A leucine lies at the middle of this site, on a target helix that also presents a tyrosine and a tryptophan, with a loop carrying phenylalanine and proline alongside. The target is a GIY-YIG domain-containing protein from Oomycota, possibly a single domain of it. Every structure and binding effect described here is computed, not measured.

Target sequence: MIGSIYKIVCSQSEICYIGSTFNLLKHRMIGHRSQFKRWDEGKTTSEFAIYPYFRKYGPYEFKIMLIKQYDVADRHQLHAYETLWINKFKKTCVNKVPPFAPLKQRMQKETVKRYWKANREEINEKNKQYNELHRDRLVEKVICECGGHYQYRGRSYHFKSQKHIRWMEAQHER

Starting binder sequence: MKKRKLTFDEAIELFDEFYEEMIEEGIPPSKYPKLIQKALAKLIKFMDEGFDDFEDVIEEIFSIIN

This is the structural model for those sequences.
Amino acid sequence: MIGSIYKIVCSQSEICYIGSTFNLLKHRMIGHRSQFKRWDEGKTTSEFAIYPYFRKYGPYEFKIMLIKQYDVADRHQLHAYETLWINKFKKTCVNKVPPFAPLKQRMQKETVKRYWKANREEINEKNKQYNELHRDRLVEKVICECGGHYQYRGRSYHFKSQKHIRWMEAQHER
Amino acid sequence: MKKRKLTFDEAIELFDEFYEEMIEEGIPPSKYPKLIQKALAKLIKFMDEGFDDFEDVIEEIFSIIN
Repeated sequence: MIGSIYKIVCSQSEICYIGSTFNLLKHRMIGHRSQFKRWDEGKTTSEFAIYPYFRKYGPYEFKIMLIKQYDVADRHQLHAYETLWINKFKKTCVNKVPPFAPLKQRMQKETVKRYWKANREEINEKNKQYNELHRDRLVEKVICECGGHYQYRGRSYHFKSQKHIRWMEAQHER
Repeated sequence: MKKRKLTFDEAIELFDEFYEEMIEEGIPPSKYPKLIQKALAKLIKFMDEGFDDFEDVIEEIFSIIN
């Protein structure tokens, strides 16, 4: 699926808002203006961080711009990229809570906790089956000659690491 | 021993590989939100605070996948 990371900018301020969508940007912006109108009229309490600024400067003073497109497996992956982009623009973006906030963010933790509680037996059984099938491989820890260490499942990424590569190069120069 | 900060491009690339590793290892999608949150928190920490050895970054990120 192709997802887009976008920013909403205003000519009257240095602020921006970072978001993501699988839709056309113009449709996403129409949706924002429509939801802002409902919020501004008191018809909903749902608020995006940019809406007070839409009220201050006018929603049509804002433009939506593409930052980057990603071919993603699902919405979780797109939201993770959005979180990284929010962090990159943290000095000027008005976003309050990114999709994947730090572990101390209570609301996201509470949503996951409710899901876990509701699905606990199914999740535990799937985890047990997975762990039994892959037990020896999952727990195997390997110490590399470069002085690093890795679990078996991370071995390919370890061999691509700078520490391992620098160690290999040092062996040749000696 | 000067610490360097993880770049944005490095964080994106590492997260790409982390996501592919979750899929390749057959991790159930119900676990993804928690694992993603942990990975992003560590990547953001390395971008803000830096690291001494890049291999330690690799190990911290990929050890999240048990």

The binder is a 66-residue helical minibinder. From its first helix, F8, I12 and F15 cover target A80, Y81, L84, W85 and K88, while D16 and Y19 hydrogen-bond to target Y81 and D74. From its second, I36, L40 and I44 lie along target H76, T83, N87 and F100, and D48 forms a salt bridge with target K90. Each trial makes substitutions in the parent sequence, the best design up to that point, and is compared with it.

The first trial pairs L40M with E55L, and predicted affinity decreases. The methionine meets the same target residues as the leucine (A80, T83, L84 and F100), and position 55, in the third helix, stays off the interface. The binder shifts, bringing its Y19 to target A73 and its A41 to target P102. These contacts do not explain the loss, and neither substitution can be singled out.

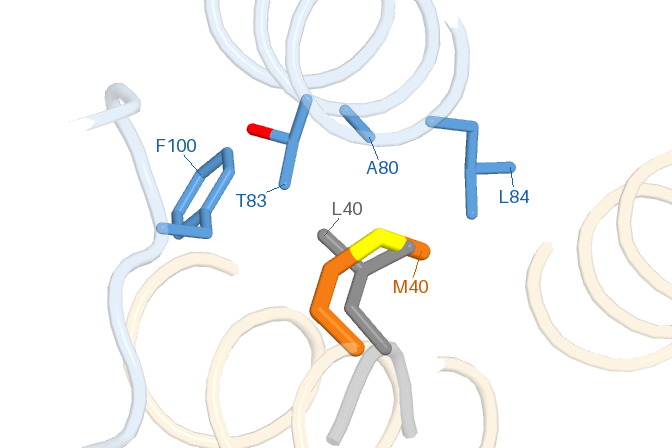
L40M beside target A80, T83, L84 and F100, with the old side chain gray, the new one orange and target residues blue. Each close-up shows one of several predicted models, with close polar atoms joined by dashes; only those that persist from model to model count as bonds in the text.

I12G is expected to reduce affinity sharply. The isoleucine rests against target Y81 and L84, and with glycine the complex can no longer be placed reliably. Removing the side chain probably empties a central hydrophobic contact, and glycine may also loosen the first helix.

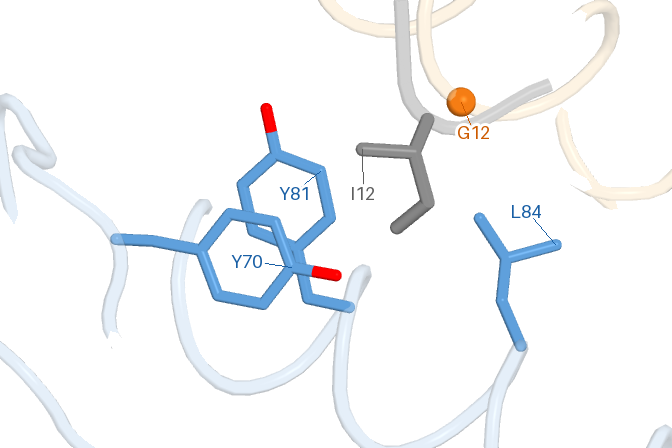
I12G with target Y70, Y81 and L84.

Together, S30F and I36W underperform badly in silico. In the second helix, S30 has no lasting contact with the target, while I36 sits against target H76 and F100. The variant yields no dependable binding arrangement. Two new aromatic rings may crowd this end of the interface, though either could be responsible.

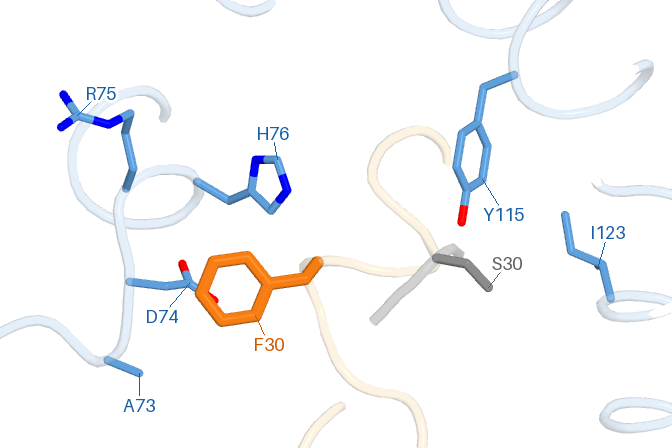
S30F, laid onto the earlier design's pose, with target A73, D74, R75, H76, Y115 and I123.

With P28A, the modelled interaction gets weaker. Neither residue engages the target from this binder loop, yet the binder moves. The proline may help set the angle between the first two helices.

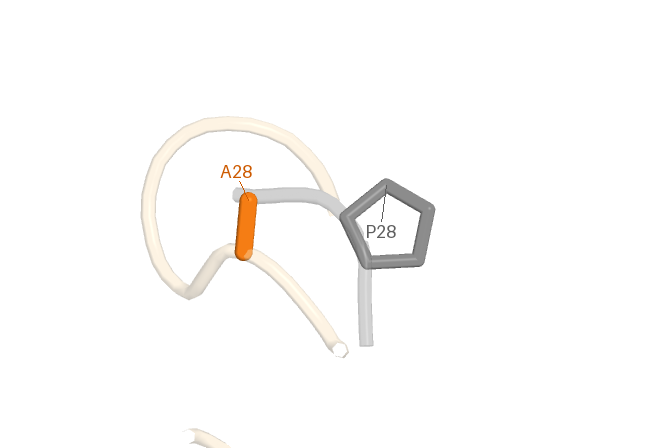
P28A, with the old binder laid onto the new pose and no target residue close enough to draw.

The Y19H variant is expected to be a weaker binder. Histidine still leans on target Q77 but loses the tyrosine's hydrogen bond to target D74. The shorter side chain probably cannot reach that carboxylate.

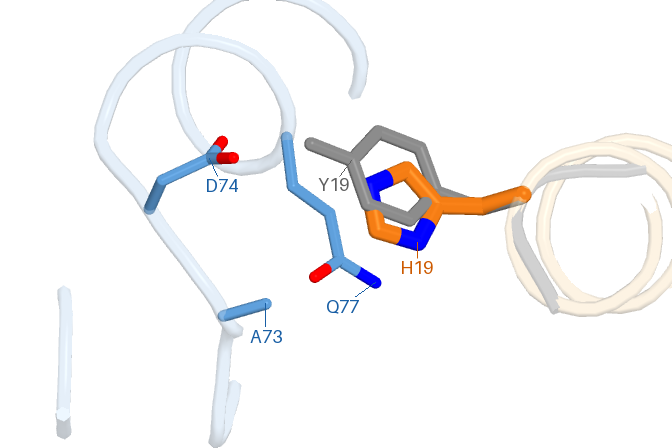
Y19H with target A73, D74 and Q77, the old binder laid onto the new pose.

F8M is expected to enhance affinity, and the variant becomes the parent sequence. Methionine keeps the contacts with target L84, W85 and K88, but the binder settles differently. Its D9 gains a salt bridge with target K68, its I12 reaches target Y70, and its D16 switches its hydrogen bond from target Y81 to Q77. Removing the bulky ring plausibly lets the first helix seat better.

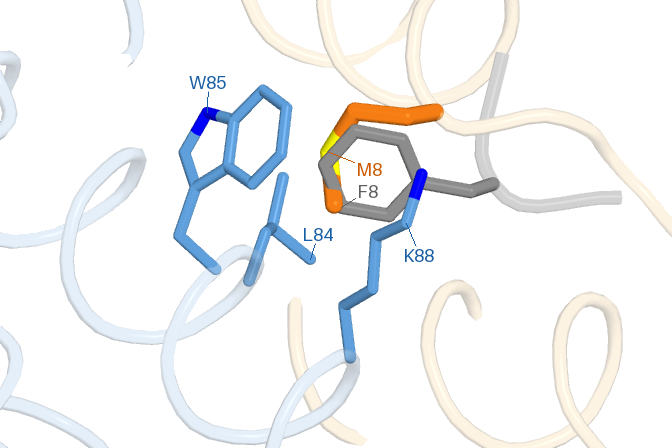
F8M with target L84, W85 and K88.

Under I44Y, predicted affinity decreases steeply. The isoleucine touches target N87, whereas tyrosine spreads over T83, L84, N87, P102 and Q105 and hydrogen-bonds to the T83 backbone. The binder shifts, its F62 meets target R153, and its D48 loses a hydrogen bond to target N87. The ring may win its contacts at the expense of the surrounding fit.

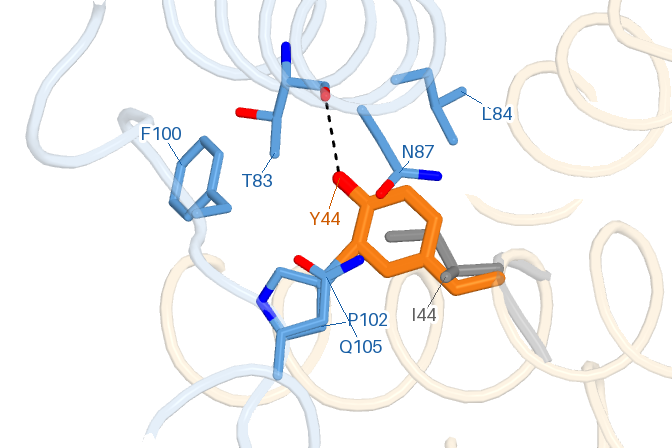
I44Y with target T83, L84, N87, F100, P102 and Q105, the old binder laid onto the new pose.

Q37D underperforms in silico. Both side chains only graze the target loop around F100, but with aspartate the binder's I36 and L40 lose their hold on that phenylalanine. A short, charged side chain seems a poor neighbour for this hydrophobic contact.

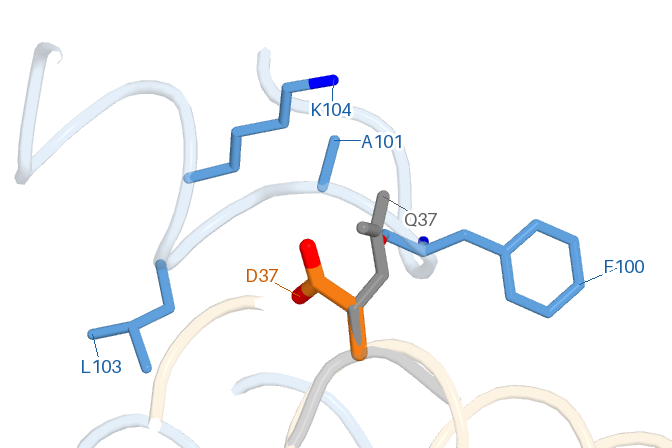
Q37D with target F100, A101, L103 and K104, the old binder laid onto the new pose.

A41G outperforms the parent sequence in silico and is carried forward. The alanine has no persistent target contact, while the glycine brushes target P102 and L103, and binder Q37 now lies against target F100. Losing the methyl group may let the second helix approach the loop more closely.

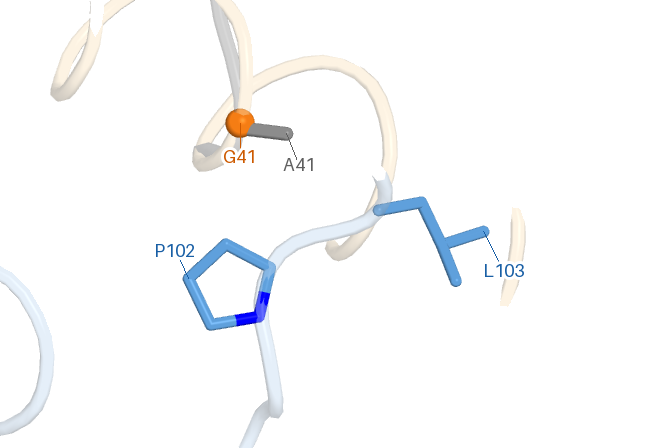
A41G with target P102 and L103, the old binder laid onto the new pose.

When M8V is combined with Y19T, the modelled interaction gets much weaker. Valine retains target W85 and K88 but not L84. Threonine gives up the tyrosine's contacts with target A73, D74 and Q77, including the D74 hydrogen bond, and only skims target W116 as the binder takes a different orientation. Losing the tyrosine is a plausible cause, given Y19H, but the pair does not isolate it.

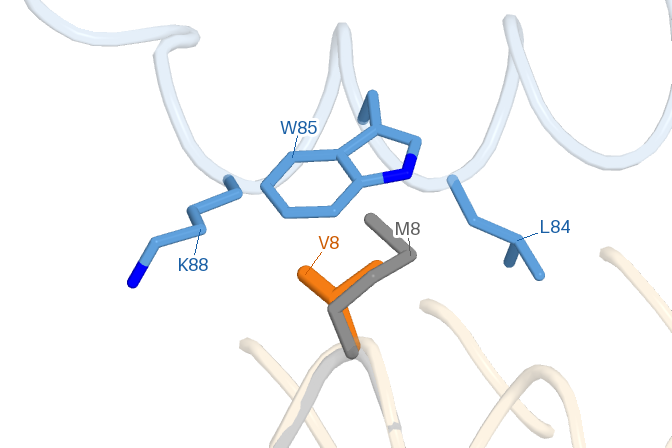
M8V with target L84, W85 and K88, the old binder laid onto the new pose.

I44Y, now alongside G41, is expected to reduce affinity. Tyrosine keeps the isoleucine's contacts with target N87 and P102, adds T83 and L84, and again bonds to the T83 backbone. Binder A11 and L43 also reach target L84, and binder D16 bonds to target Y81. The added contacts leave the decline unexplained.

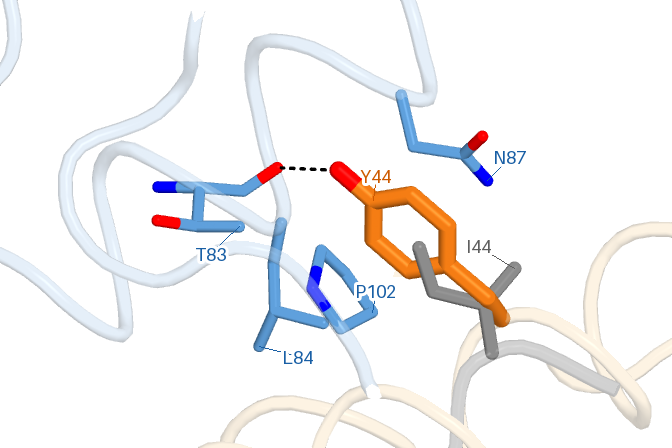
I44Y with target T83, L84, N87 and P102.

For L43I, predicted affinity decreases. Either residue only just reaches target L84, but binder Y19 slips off target A73 and binder Q37 off target F100. Branching nearer the backbone may alter how the binder's own helices fit together.

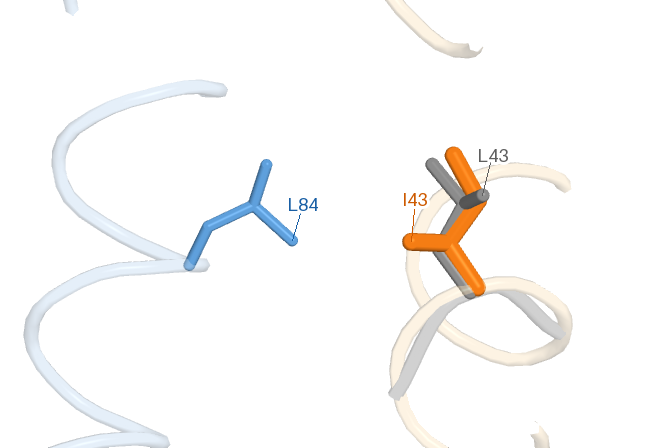
L43I with target L84, the old binder laid onto the new pose.

The I12L variant is expected to be a far weaker binder. Leucine keeps target Y81 but loses Y70. The salt bridge from binder D9 to target K68 breaks, and binder Y19 no longer nestles against target A73 and D74. New contacts from binder D16 to target Y81 and binder P33 to target H76 do not compensate. Leucine is the same size as isoleucine, so shape appears to matter here.

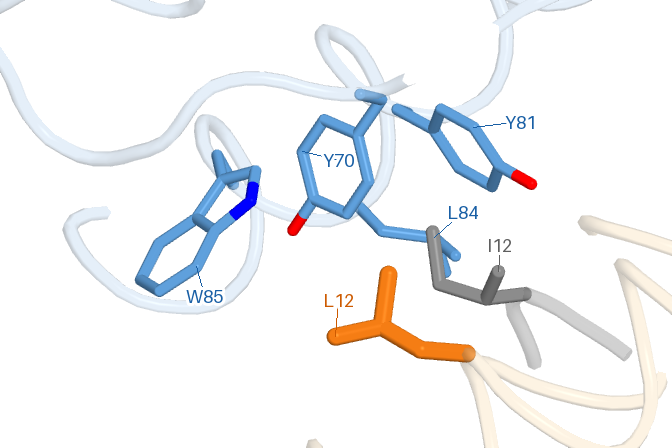
I12L with target Y70, Y81, L84 and W85.

R4I makes the modelled interaction weaker. This loop position near the binder's N-terminus stays clear of the target with either residue. The binder shifts and its E59 meets target W116, which offers no clear reason for the result.

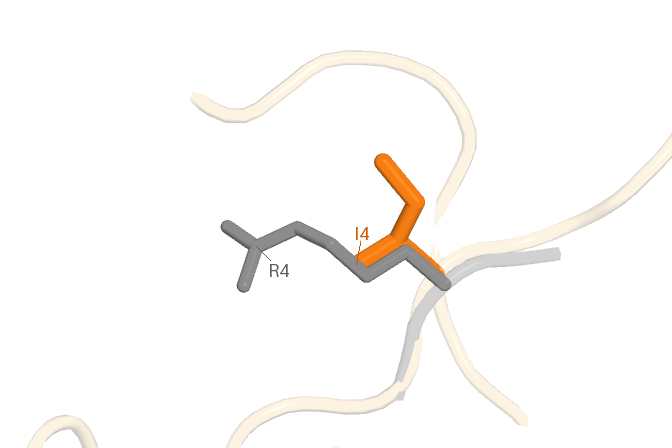
R4I, with the old binder laid onto the new pose and no target residue within drawing range.

D16G with I44R is expected to reduce affinity greatly. Glycine gives up the hydrogen bond to target Q77 and sits only lightly against Q77 and Y81. Arginine keeps target N87 but loses P102. Its charge may be unwelcome near target K88 and K90, although this trial cannot separate the two effects.

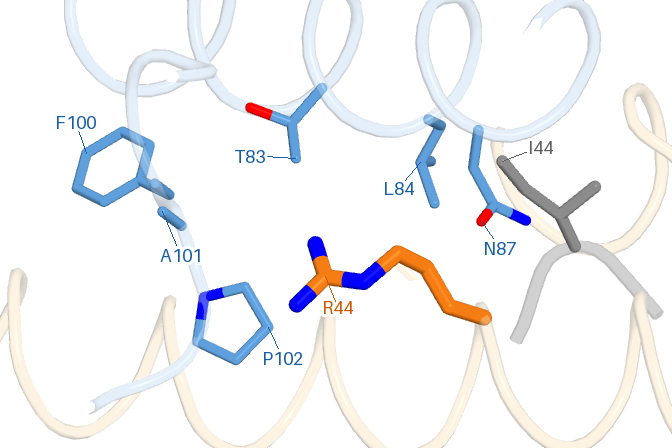
I44R with target T83, L84, N87, F100, A101 and P102.

The D9Y variant underperforms in silico. The salt bridge to target K68 disappears, and tyrosine finds no replacement partner. Binder D16 gains a bond to target Y81, while binder Y19 leaves target A73. The charge pair probably helps position the first helix.

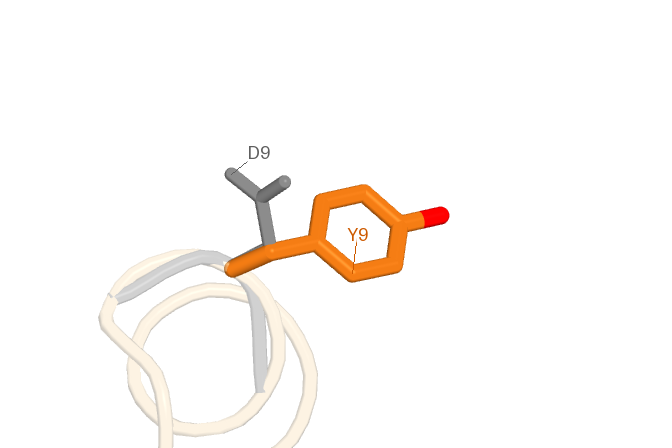
D9Y, with the old binder laid onto the new pose and no target residue near enough to show.

With M8V and D16G together, predicted affinity increases greatly, and both enter the parent sequence. Valine holds target L84, W85 and K88, and glycine again trades the Q77 hydrogen bond for slight contact with target Q77 and Y81. Binder A11 now meets target L84, and binder I12 meets target W85. Smaller residues at both positions may let the first helix lie closer. Neither earns the credit alone, but their earlier pairings now point to Y19T and I44R as the likelier liabilities.

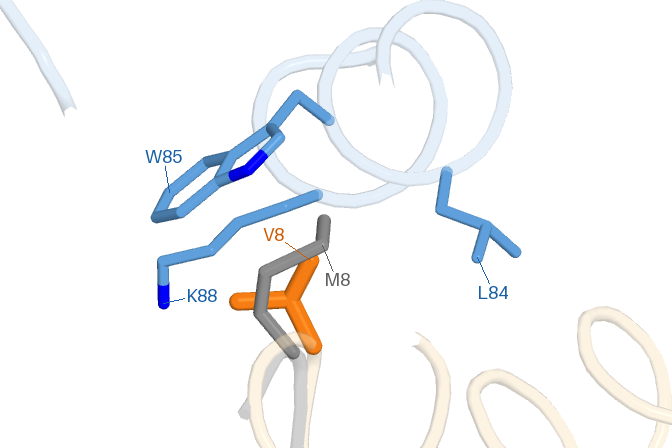
M8V with target L84, W85 and K88, the old binder laid onto the new pose.

I12V with I44Y leaves predicted affinity about unchanged, so the parent sequence stays. Valine keeps target Y70, Y81 and L84 but loses W85. Tyrosine retains target N87, exchanges P102 for T83 and L84, and bonds to the T83 backbone. Valine's isoleucine-like branching may preserve the fit, and the tyrosine's cost seems to depend on its surroundings, though opposing effects could be cancelling.

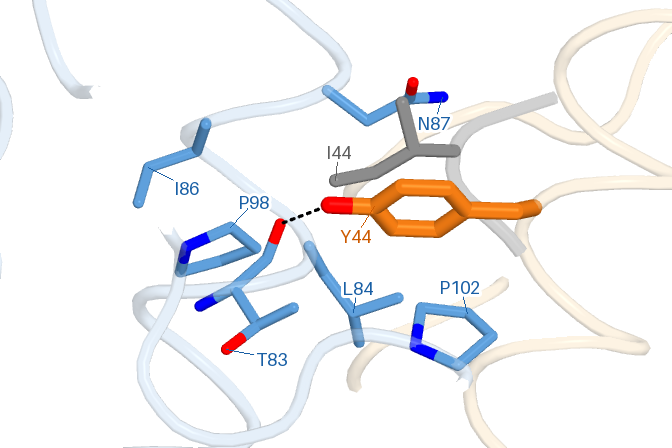
I44Y with target T83, L84, I86, N87, P98 and P102.

The I36T variant is expected to be a weaker binder. Threonine keeps target F100 and replaces nonpolar contact with target H76 by a hydrogen bond, while binder P33 also reaches H76. The bond apparently does not repay the lost hydrophobic surface.

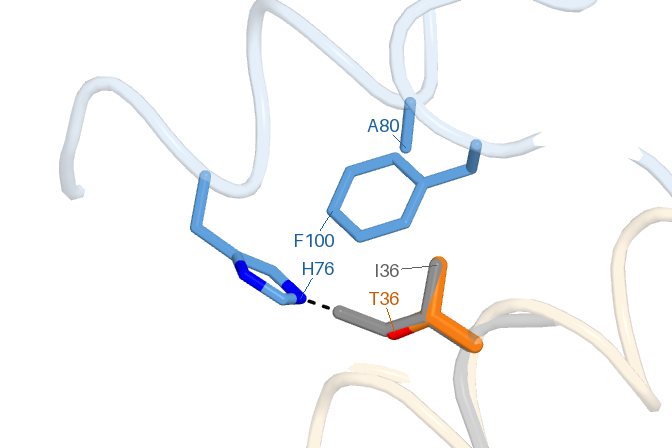
I36T with target H76, A80 and F100, the old binder laid onto the new pose.

The best design overall carries F8V, D16G and A41G relative to the start. It is expected to be a much stronger binder, and its interface is predicted with confidence.

Final binder sequence: MKKRKLTVDEAIELFGEFYEEMIEEGIPPSKYPKLIQKALGKLIKFMDEGFDDFEDVIEEIFSIIN

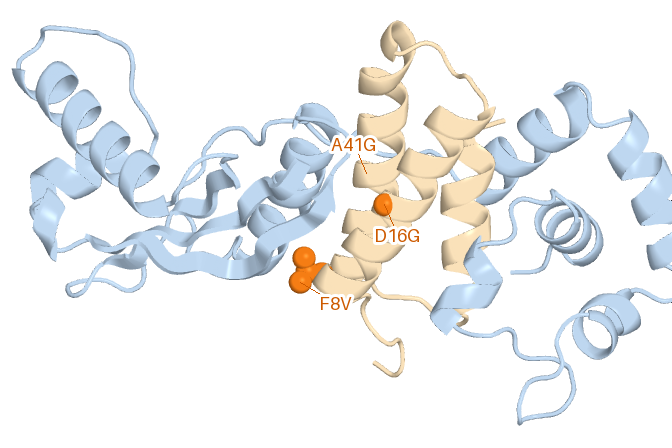
The whole final complex, with the target pale blue, the binder pale orange and side chains that differ from the start as orange spheres.

The predictions favor a close, mostly hydrophobic fit over target Y81, L84 and W85. Binder position 12 is central and suits a beta-branched side chain: isoleucine, or possibly valine, but not leucine or glycine. Position 8 does better with an aliphatic residue than with phenylalanine, and the best design pairs valine there with glycine at 16. On the second helix, the models favor hydrophobic I36 against target H76 and F100, with L40 beside it, glycine at 41 facing the P102 loop, and isoleucine at 44.

At the rim, the predictions favor keeping binder D9 for target K68 and binder Y19 for target D74. Binder F15 against target Q77, A80 and Y81, and binder D48 against target N87 and K90, also contribute contacts but are untested. So are binder E13, L14, F54 and I58, which gather around target Y157 in the final model.

The predictions argue against aspartate at binder position 37 and threonine at 36, and suggest caution with large residues at 36 and 44. Binder R4, P28 and L43 are better left alone despite having little or no target contact. Added contacts are a poor guide by themselves here, since every substitution carried forward makes a side chain smaller.